Q: The target is a DUF982 domain-containing protein from Rhizobium: MPELSPVPIKEISAQIHGVGGYKTVHTVADLAGILMSNNWPKKAGDPFFQRAIAACLTALEVQGQGEKARKAFVDAARKAGITVLPDDAVRH

The starting binder is an antibody Fv, with its heavy chain (HC) and light chain (LC) each numbered sequentially: VH: EVQLVESGGDLVKPGGSLKLSCAASGFTFSSYTMSWVRQTPDKRLEWVATISGDGSSTYYPDTVKGRFTISRDNAKNTLYLQMSSLKSEDTAMYYCTRLIGLGTVTLNIFFYWGQGTSVTVSS VL: NIMMTQSPSSLAVSAGEKVTMNCKSSQSLYDTKDKLNKLAWYQQKPGQSPKLLIYWAAIRLSGVPDRFTGSGSGTDFTLTISSVQTEDLAVYYCHQNLRVDSTTFGGGTKLEIK

Co-folded model of the target and the binder:
């Protein structure tokens, strides 16, 4: 039975469960799930959230552009105060 | 390219029956929730029925519940609407629609629309 | 059922003007489970099928011009066209999609270009 392809991305861990509470994901479908979850702090009126959701939908519909959706997700997370790894990792 | 092509609209008498079809192409049909939406002569839009991708869940408003049955044949990429006990208020253009799939989540939002098939119920 | 009321029922403007149309619901469309307003906007040009423009109150579908802006929350929603073009002649419908088993449309706003 055919199913929607999740569209792969470079791994990302988002801190959506409080301090030390990271969720690690590998697909655009999973990014969309995080964006839609109750753990995402601000959605209405946030243009970064809007762009991230729109990029995820585009990627799933065209079955590509996963890294573009990942970039939009990182931008939205940073605006929302959500730490993302490895992208936000401190270098020593 | 997503395409939805409805057929089977006709003139029928009150109390009659009619089965509409929608041929789908350009996407993995079995992965998507589908709906029928109608537009009455006064241009109002009314949701009519929804069916999940695997056909396991169906939903109807009270106005058609018990009279209309939505179904799908995933091997033929075809959506159906069986209408019975038709009334004059069922006169409308009937559209086949595909909902948004966003990963494993379905949004109840009518993303793609066919061109419609016309049903007239008149004595 | 959630009743949807659109106003005005029709309006006529000159190209380049700003247009605002309203949609009110009889119940809040804010879904506390995902913190989203479950309101969509559709455009139907003469002789065509409806086309989705905006979902979750404010998210433009890819390919929809930036001049279209959705806003509002709860029970009060607005579609704004910042500089109307002649091709924007259409009927615009709002649509509440809070629950899969109870989804309704507004009566529409007809936009004409003088």
């Amino acid at each position: 039975m055919p199913e929607l392809s999740p569209v792969p991305i470079k791994e990302i861990s988002a801190q959506i469960h409080g301090v030390g509470g990271y969720k690690t994901v590998h697909t655009v479908a999973d990014l969309a799930g995080i964006l839609m979850s109750n753990n995402w702090p601000k959605k209405a009126g946030d243009p970064f959230f809007q762009r991230a959701i729109a990029a995820c939908l585009t990627a799933l519909e065209v079955q590509g552009q996963g890294e573009k959706a990942r970039k939009a997700f990182v931008d939205a997370a940073r605006k929302a105060g959500i730490t993302v790894l490895p992208d936000d990792a401190v270098r020593h | 390219e997503v395409q939805l092509v409805e057929s089977g609209g006709d003139l029928v008498k009150p109390g009659g029956s009619l089965k509409l079809s929608c041929a789908a192409s350009g996407f993995t049909f079995s992965s998507y929730t589908m709906s029928w939406v109608r537009q009455t002569p006064d241009k109002r839009l009314e949701w009519v029925a929804t069916i999940s991708g695997d056909g396991s869940s169906t939903y109807y408003p009270d106005t058609v519940k018990g009279r209309f049955t939505i179904s799908r044949d995933n091997a033929k990429n075809t959506l159906y609407l069986q209408m019975s006990s038709l009334k004059s208020e069922d006169t409308a253009m009937y559209y086949c629609t595909r909902l948004i799939g966003l990963g494993t989540v379905t949004l109840n939002i009518f993303f793609y629309w066919g061109q419609g098939t016309s049903v007239t119920v008149s004595s | 059922n959630i009743m949807m009321t659109q106003s005005p029922s029709s309006l006529a403007v000159s190209a380049g003007e700003k247009v605002t149309m309203n949609c009110k619901s009889s119940q809040s469309l804010y879904d506390t489970k995902d913190k989203l307003n479950k309101l969509a906007w559709y455009q139907q040009k003469p002789g065509q099928s409806p086309k989705l423009l905006i979902y979750w109150a404010a998210i433009r579908l890819s390919g929809v011009p930036d001049r279209f802006t959705g806003s509002g929350s709860g029970t009060d929603f607005t579609l704004t066209i910042s500089s109307v073009q002649t091709e924007d002649l259409a009927v615009y419908y709002c649509h509440q999609n809070l629950r899969v088993d109870s989804t309704t449309f507004g009566g529409g706003t007809k936009l004409e270009i003088k």

How does it sit?

A: Every structure and binding effect here, however plausible, is computed rather than measured. HC L102, in CDR-H3, nestles among the target's helical A32, M36, I53, C56 and L57. HC I100 and V105 and LC Y55, W56 and I59 extend this hydrophobic patch. HC R98 forms a salt bridge with target E61, and HC Y32 rests on target L4. In CDR-L1, LC D34 hydrogen-bonds to target K43 through backbone, while LC L36 lies against K43 and F49.

Q: With this as the template, would HC I100L plus LC K35P be preferred for engaging the target?

A: No, the template is predicted to bind far better. HC L100 still meets target L57. LC K35 only grazed the target's N38–K43 loop; proline leans on K43, with a backbone hydrogen bond to A44, and LC D34 trades its hydrogen bond to K43 for a salt bridge. These contacts don't explain the drop.

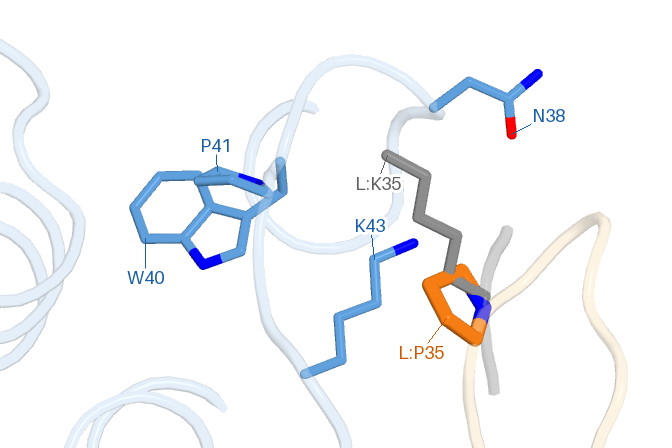
LC K35P beside target N38, W40, P41 and K43, with the old side chain gray, the new one orange and the target's residues blue. Here and below, any dashes link polar atoms that lie close in one sampled model; the text goes by what most predictions agree on, which may be fewer bonds.

Q: Is complex formation favoured or disfavoured by HC L102W with HC G103W?

A: Strongly disfavoured, in the prediction. HC position 102 leaves its hydrophobic niche for target L4 and L60. W103, replacing a glycine with little contact, takes over target A32 and L57, but LC Y55 loses target I53. Two large rings probably cannot fit as the leucine does.

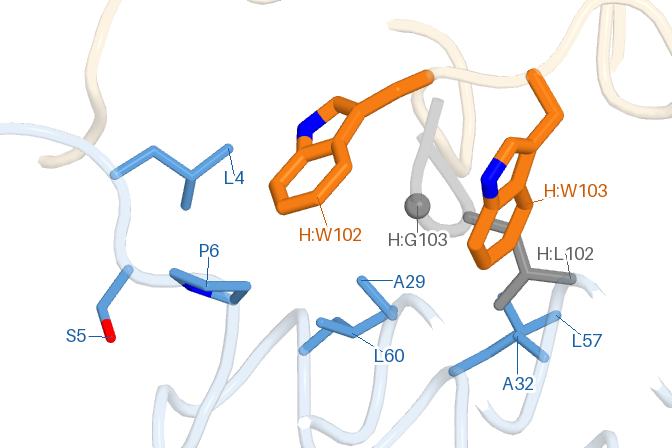
HC L102W and G103W near target L4, A32, L57 and L60, with the old binder laid onto the new pose.

Q: Would HC Y32R with LC K35R bind less well than the template?

A: No, it is predicted to bind better, and becomes the template. HC position 32, in CDR-H1, exchanges packing on target L4 for a salt bridge with E61. LC R35 hydrogen-bonds to the backbone of target N38, W40 and P41, despite the positive K43 nearby. Arginine's several donors suit backbone carbonyls, though either swap could supply the gain.

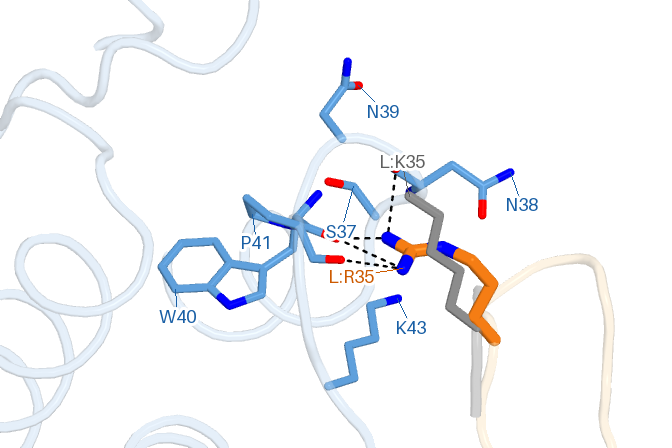
LC K35R beside target N38, W40, P41 and K43.

Q: Is LC R60W with LC L61M a favourable change?

A: No, it is modelled as unfavourable. In CDR-L2, W60 only skims target A54, as arginine did, while M61 sits more firmly on target L57 than leucine. The contacts leave the loss unexplained.

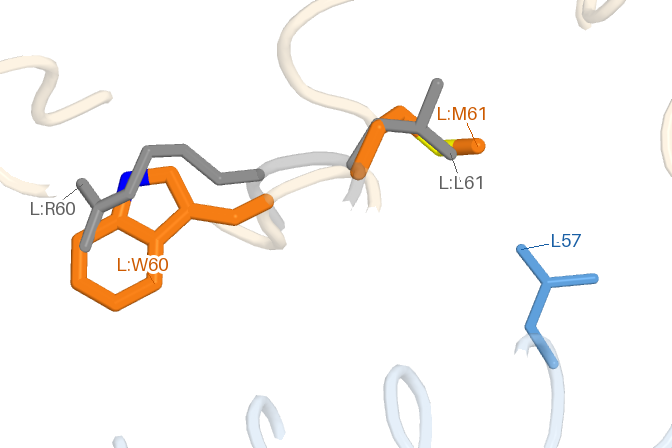
LC L61M and R60W with target L57.

Q: Would HC R32Y with HC F111L be preferred over the template?

A: No, the template is expected to bind better. HC position 32 loses its salt bridge, and tyrosine merely brushes target L60 and E61. HC L111 lies against E61 as phenylalanine did, and HC Y112 gains a hydrogen bond to it. The lost charge pair or the smaller side chain at 111 may be responsible.

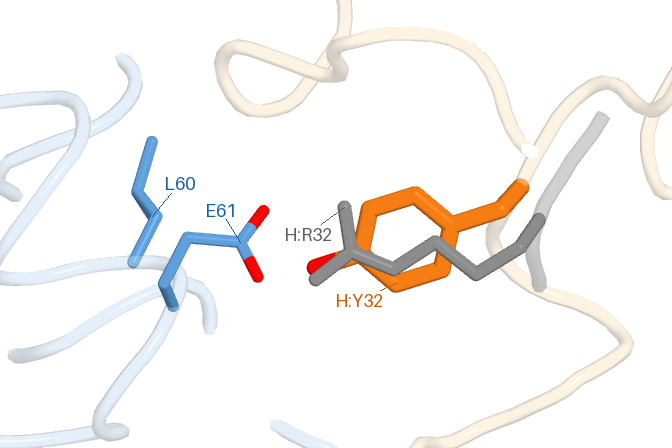
HC R32Y near target L60 and E61.

Q: Is complex formation favoured by HC R32Q with LC R35Q?

A: It is predicted to be about unchanged, so the template stays. HC Q32 gives up the E61 salt bridge. LC Q35 keeps the hydrogen bond to target W40, adds one to A44 and rests on K43 without charge repulsion. HC F111 also reaches target L57, and LC W56 reaches F49. These gains may offset the losses.

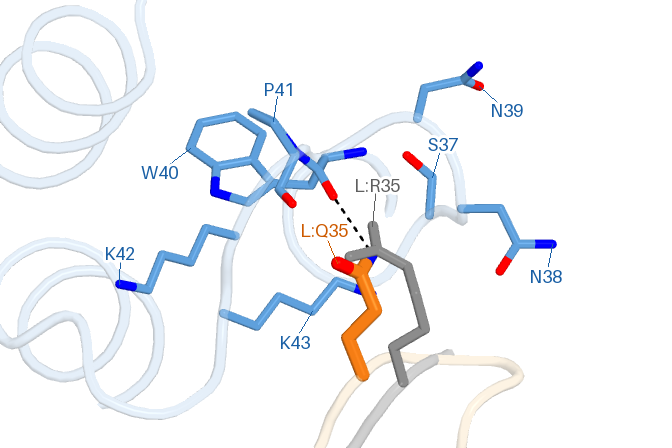
LC R35Q beside target N38, W40, P41 and K43.

Q: Would LC K33Y with LC L36Y bind less well?

A: Yes, far less well by prediction. LC K33 hardly met target N38, while L36 sat against K43 and F49. The design has no reliable pose, so crowding by the tyrosines is only a guess.

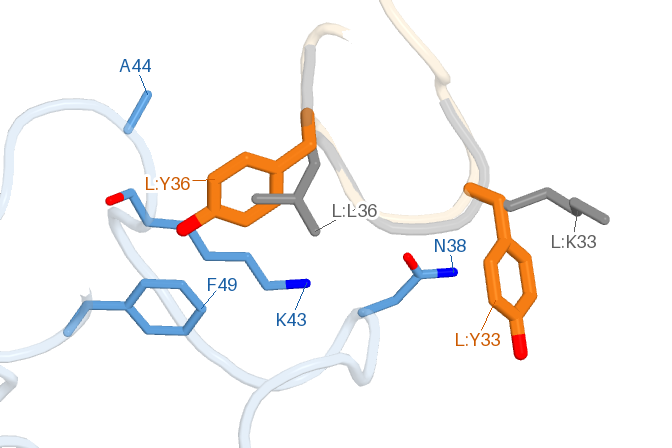
LC L36Y and K33Y with target N38, K43, A44 and F49.

Q: Is HC G101N with LC R35K favourable?

A: It is computed to be roughly neutral, and is not kept. HC N101, like glycine, only skirts the target's helix around L57. LC K35 retains just the hydrogen bond to target N38, while HC Y112 bonds to E61 and LC W56 meets F49. Arginine at LC 35 thus looks dispensable here.

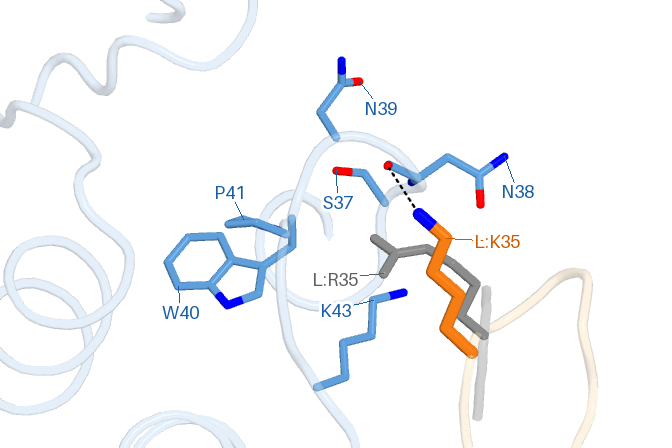
LC R35K beside target N38, W40 and P41.

Q: Would HC G103L with LC A58N be preferred?

A: No, the template is predicted to bind far better. Both original residues made little contact. HC L103 now presses on target L4 and A29, and LC N58 hydrogen-bonds to Q50, but HC L102 loses target I53 and C56. As in the double tryptophan design, bulk at 103 may displace its neighbour.

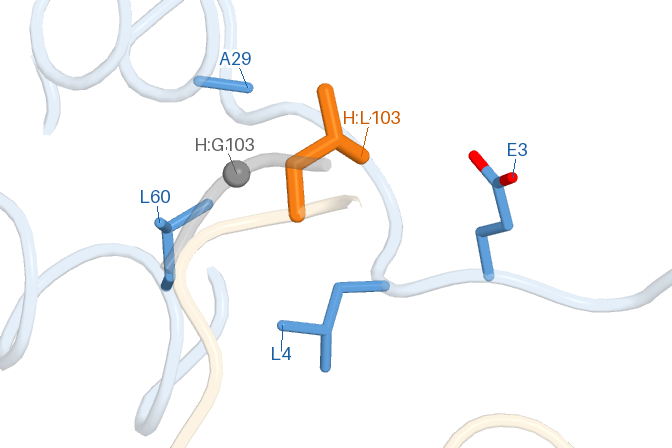
HC G103L among target E3, L4, A29 and L60.

Q: Is complex formation favoured or disfavoured by HC G101L with LC L36P?

A: Heavily disfavoured, as modelled. HC G101 made only glancing contact, whereas LC L36 lay on target K43 and F49. Proline may distort CDR-L1, but with no trustworthy pose the cause stays open.

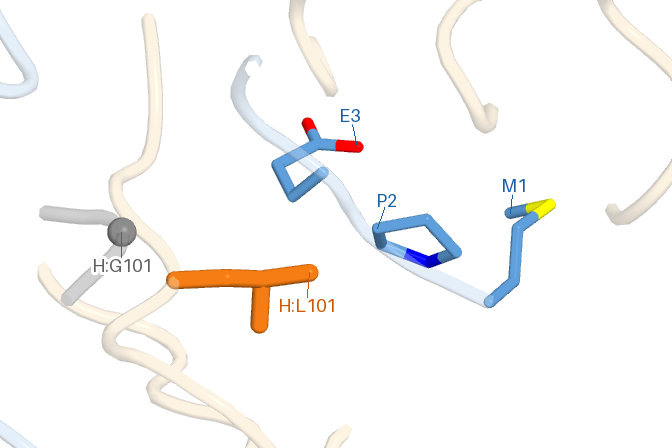
HC G101L with target M1, P2 and E3.

Q: Would LC D34Y with LC R35Q bind less well?

A: Yes, it is expected to bind much less well. LC position 34 abandons its hydrogen bond to target K43 and settles on M36, while Q35 loses arginine's bonds to the target loop. Glutamine was tolerated in another pairing, which points toward D34Y. Aspartate may help hold CDR-L1 beside the positive K43.

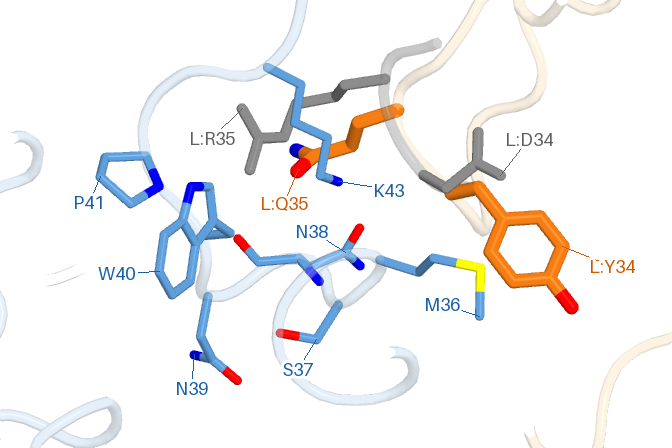
LC R35Q and D34Y near target M36, N38, W40 and K43.

Q: Is HC V105F with LC R35V favourable?

A: No, it is predicted to be highly unfavourable, and no dependable pose emerges. Phenylalanine may be too large where HC V105 met target M36, and valine's side chain cannot make LC R35's hydrogen bonds. Either could matter.

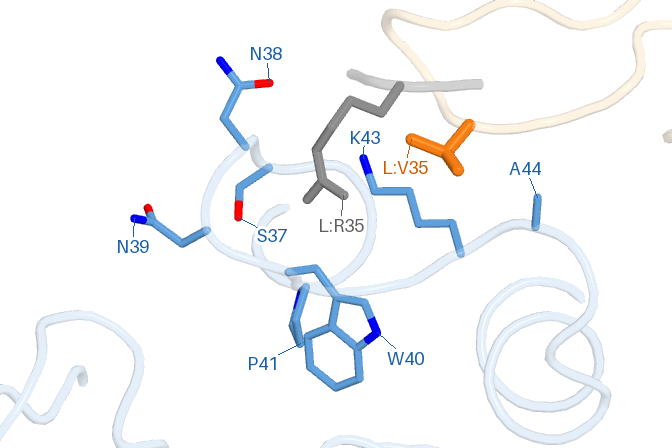
LC R35V with target N38, W40, P41 and K43.

Q: Would LC L36V with LC S62L be preferred?

A: No, predicted binding is about equal, and the template stands. The shorter V36 keeps target F49 but loses K43, and L62 rests on target T58, which serine scarcely reached. LC Y30 and R35 pick up target A44, and W56 picks up F49, perhaps compensating.

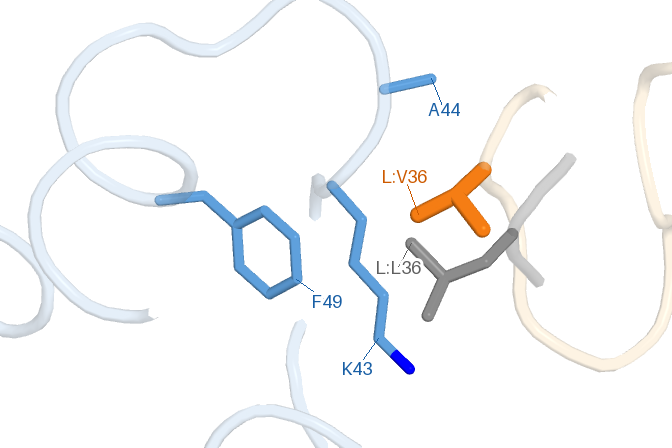
LC L36V beside target K43, A44 and F49.

Q: Is complex formation favoured by HC S31A with LC L29V?

A: Yes, it is favoured in the prediction, and this becomes the template. HC S31 grazed target E3; alanine instead sits against L4, a suitable partner for its methyl group. LC position 29 has no lasting target contact before or after, though LC W56 gains F49. An indirect effect of L29V remains possible.

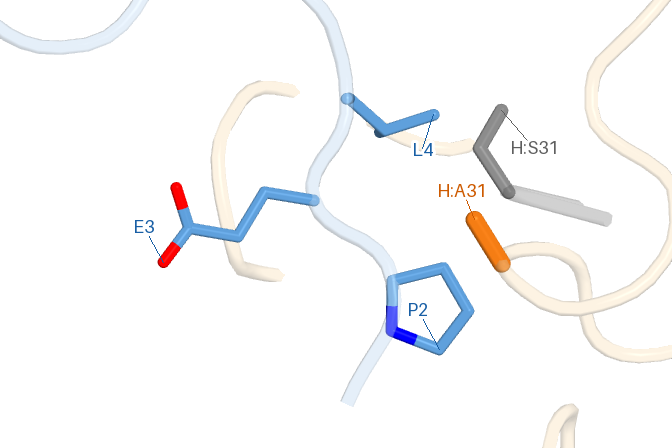
HC S31A near target P2, E3 and L4.

Q: Would HC R32Y with HC G101L bind less well?

A: No, it is predicted to bind better, and both swaps enter the template. HC Y32 keeps the contact with target L4 that arginine now also made, but drops the E61 salt bridge. HC L101 only brushes L4 and L57, so the contacts hardly explain the gain; leucine might steady CDR-H3. Each swap appeared earlier in a weaker design, so context seems to matter.

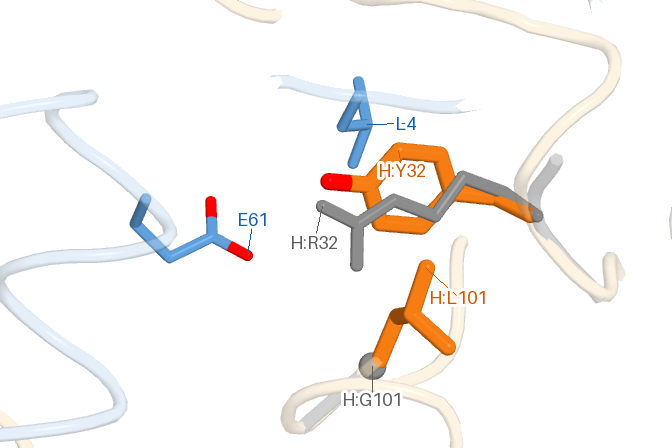
HC R32Y and G101L with target L4 and E61.

Q: Is HC Y32H with LC L36Y favourable?

A: No, it is computed to be very unfavourable. HC H32 loses hold of target L4. LC Y36 keeps K43 and F49, adds A44 and hydrogen-bonds to Q50, while HC F111 gains L57. Losing L4 may contribute, yet both designs containing LC Y36 fare badly, so its extra contacts may come with strain.

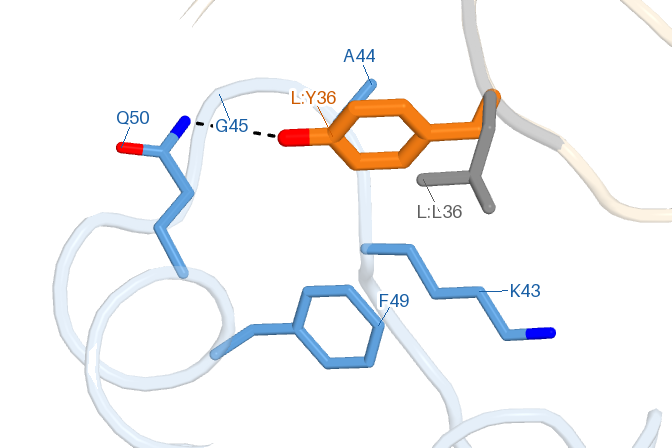
LC L36Y among target K43, A44, F49 and Q50.

Q: Which design comes out best overall?

A: The one carrying HC S31A and G101L with LC L29V and K35R, and HC Y32 restored. It has a confidently modelled interface and is predicted to bind far better than the start: VH: EVQLVESGGDLVKPGGSLKLSCAASGFTFSAYTMSWVRQTPDKRLEWVATISGDGSSTYYPDTVKGRFTISRDNAKNTLYLQMSSLKSEDTAMYYCTRLILLGTVTLNIFFYWGQGTSVTVSS VL: NIMMTQSPSSLAVSAGEKVTMNCKSSQSVYDTKDRLNKLAWYQQKPGQSPKLLIYWAAIRLSGVPDRFTGSGSGTDFTLTISSVQTEDLAVYYCHQNLRVDSTTFGGGTKLEIK

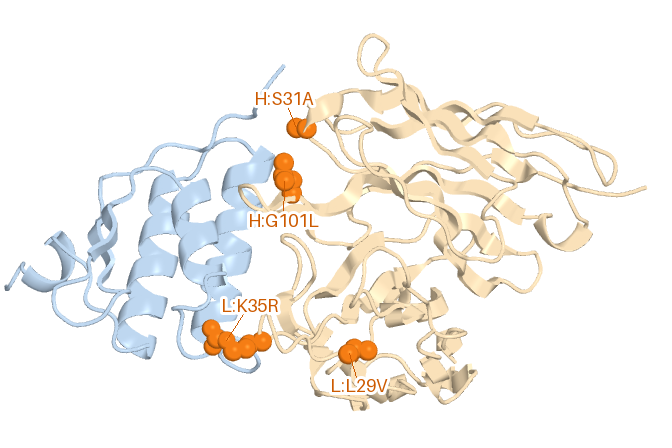
The whole final complex, with the target pale blue, the binder pale orange and side chains that differ from the start as orange spheres.

Q: What does this target want from a binder?

A: The predictions favour a snug hydrophobic centre: HC L102 among target A32, M36, I53, C56 and L57, flanked by HC I100 and V105 and LC Y55, W56 and I59, with glycine kept at HC 103. HC R98 supplies a positive partner for target E61, with F111 alongside; a second salt bridge from HC 32 is optional. The best design has HC Y32 against target L4, with alanine at 31 and leucine at 101 nearby.

At the target's N38–K43 loop, they favour LC D34 and a long hydrogen-bond donor at LC 35, where arginine is kept but lysine and glutamine can serve. LC 36 suits leucine or valine against target F49.

They weigh against bulk at HC 102, 103 and 105, tyrosine at LC 34 or 36, and proline at LC 35 or 36. Since swaps came in pairs, these individual preferences are inferences, and added contacts alone do not ensure better predicted binding.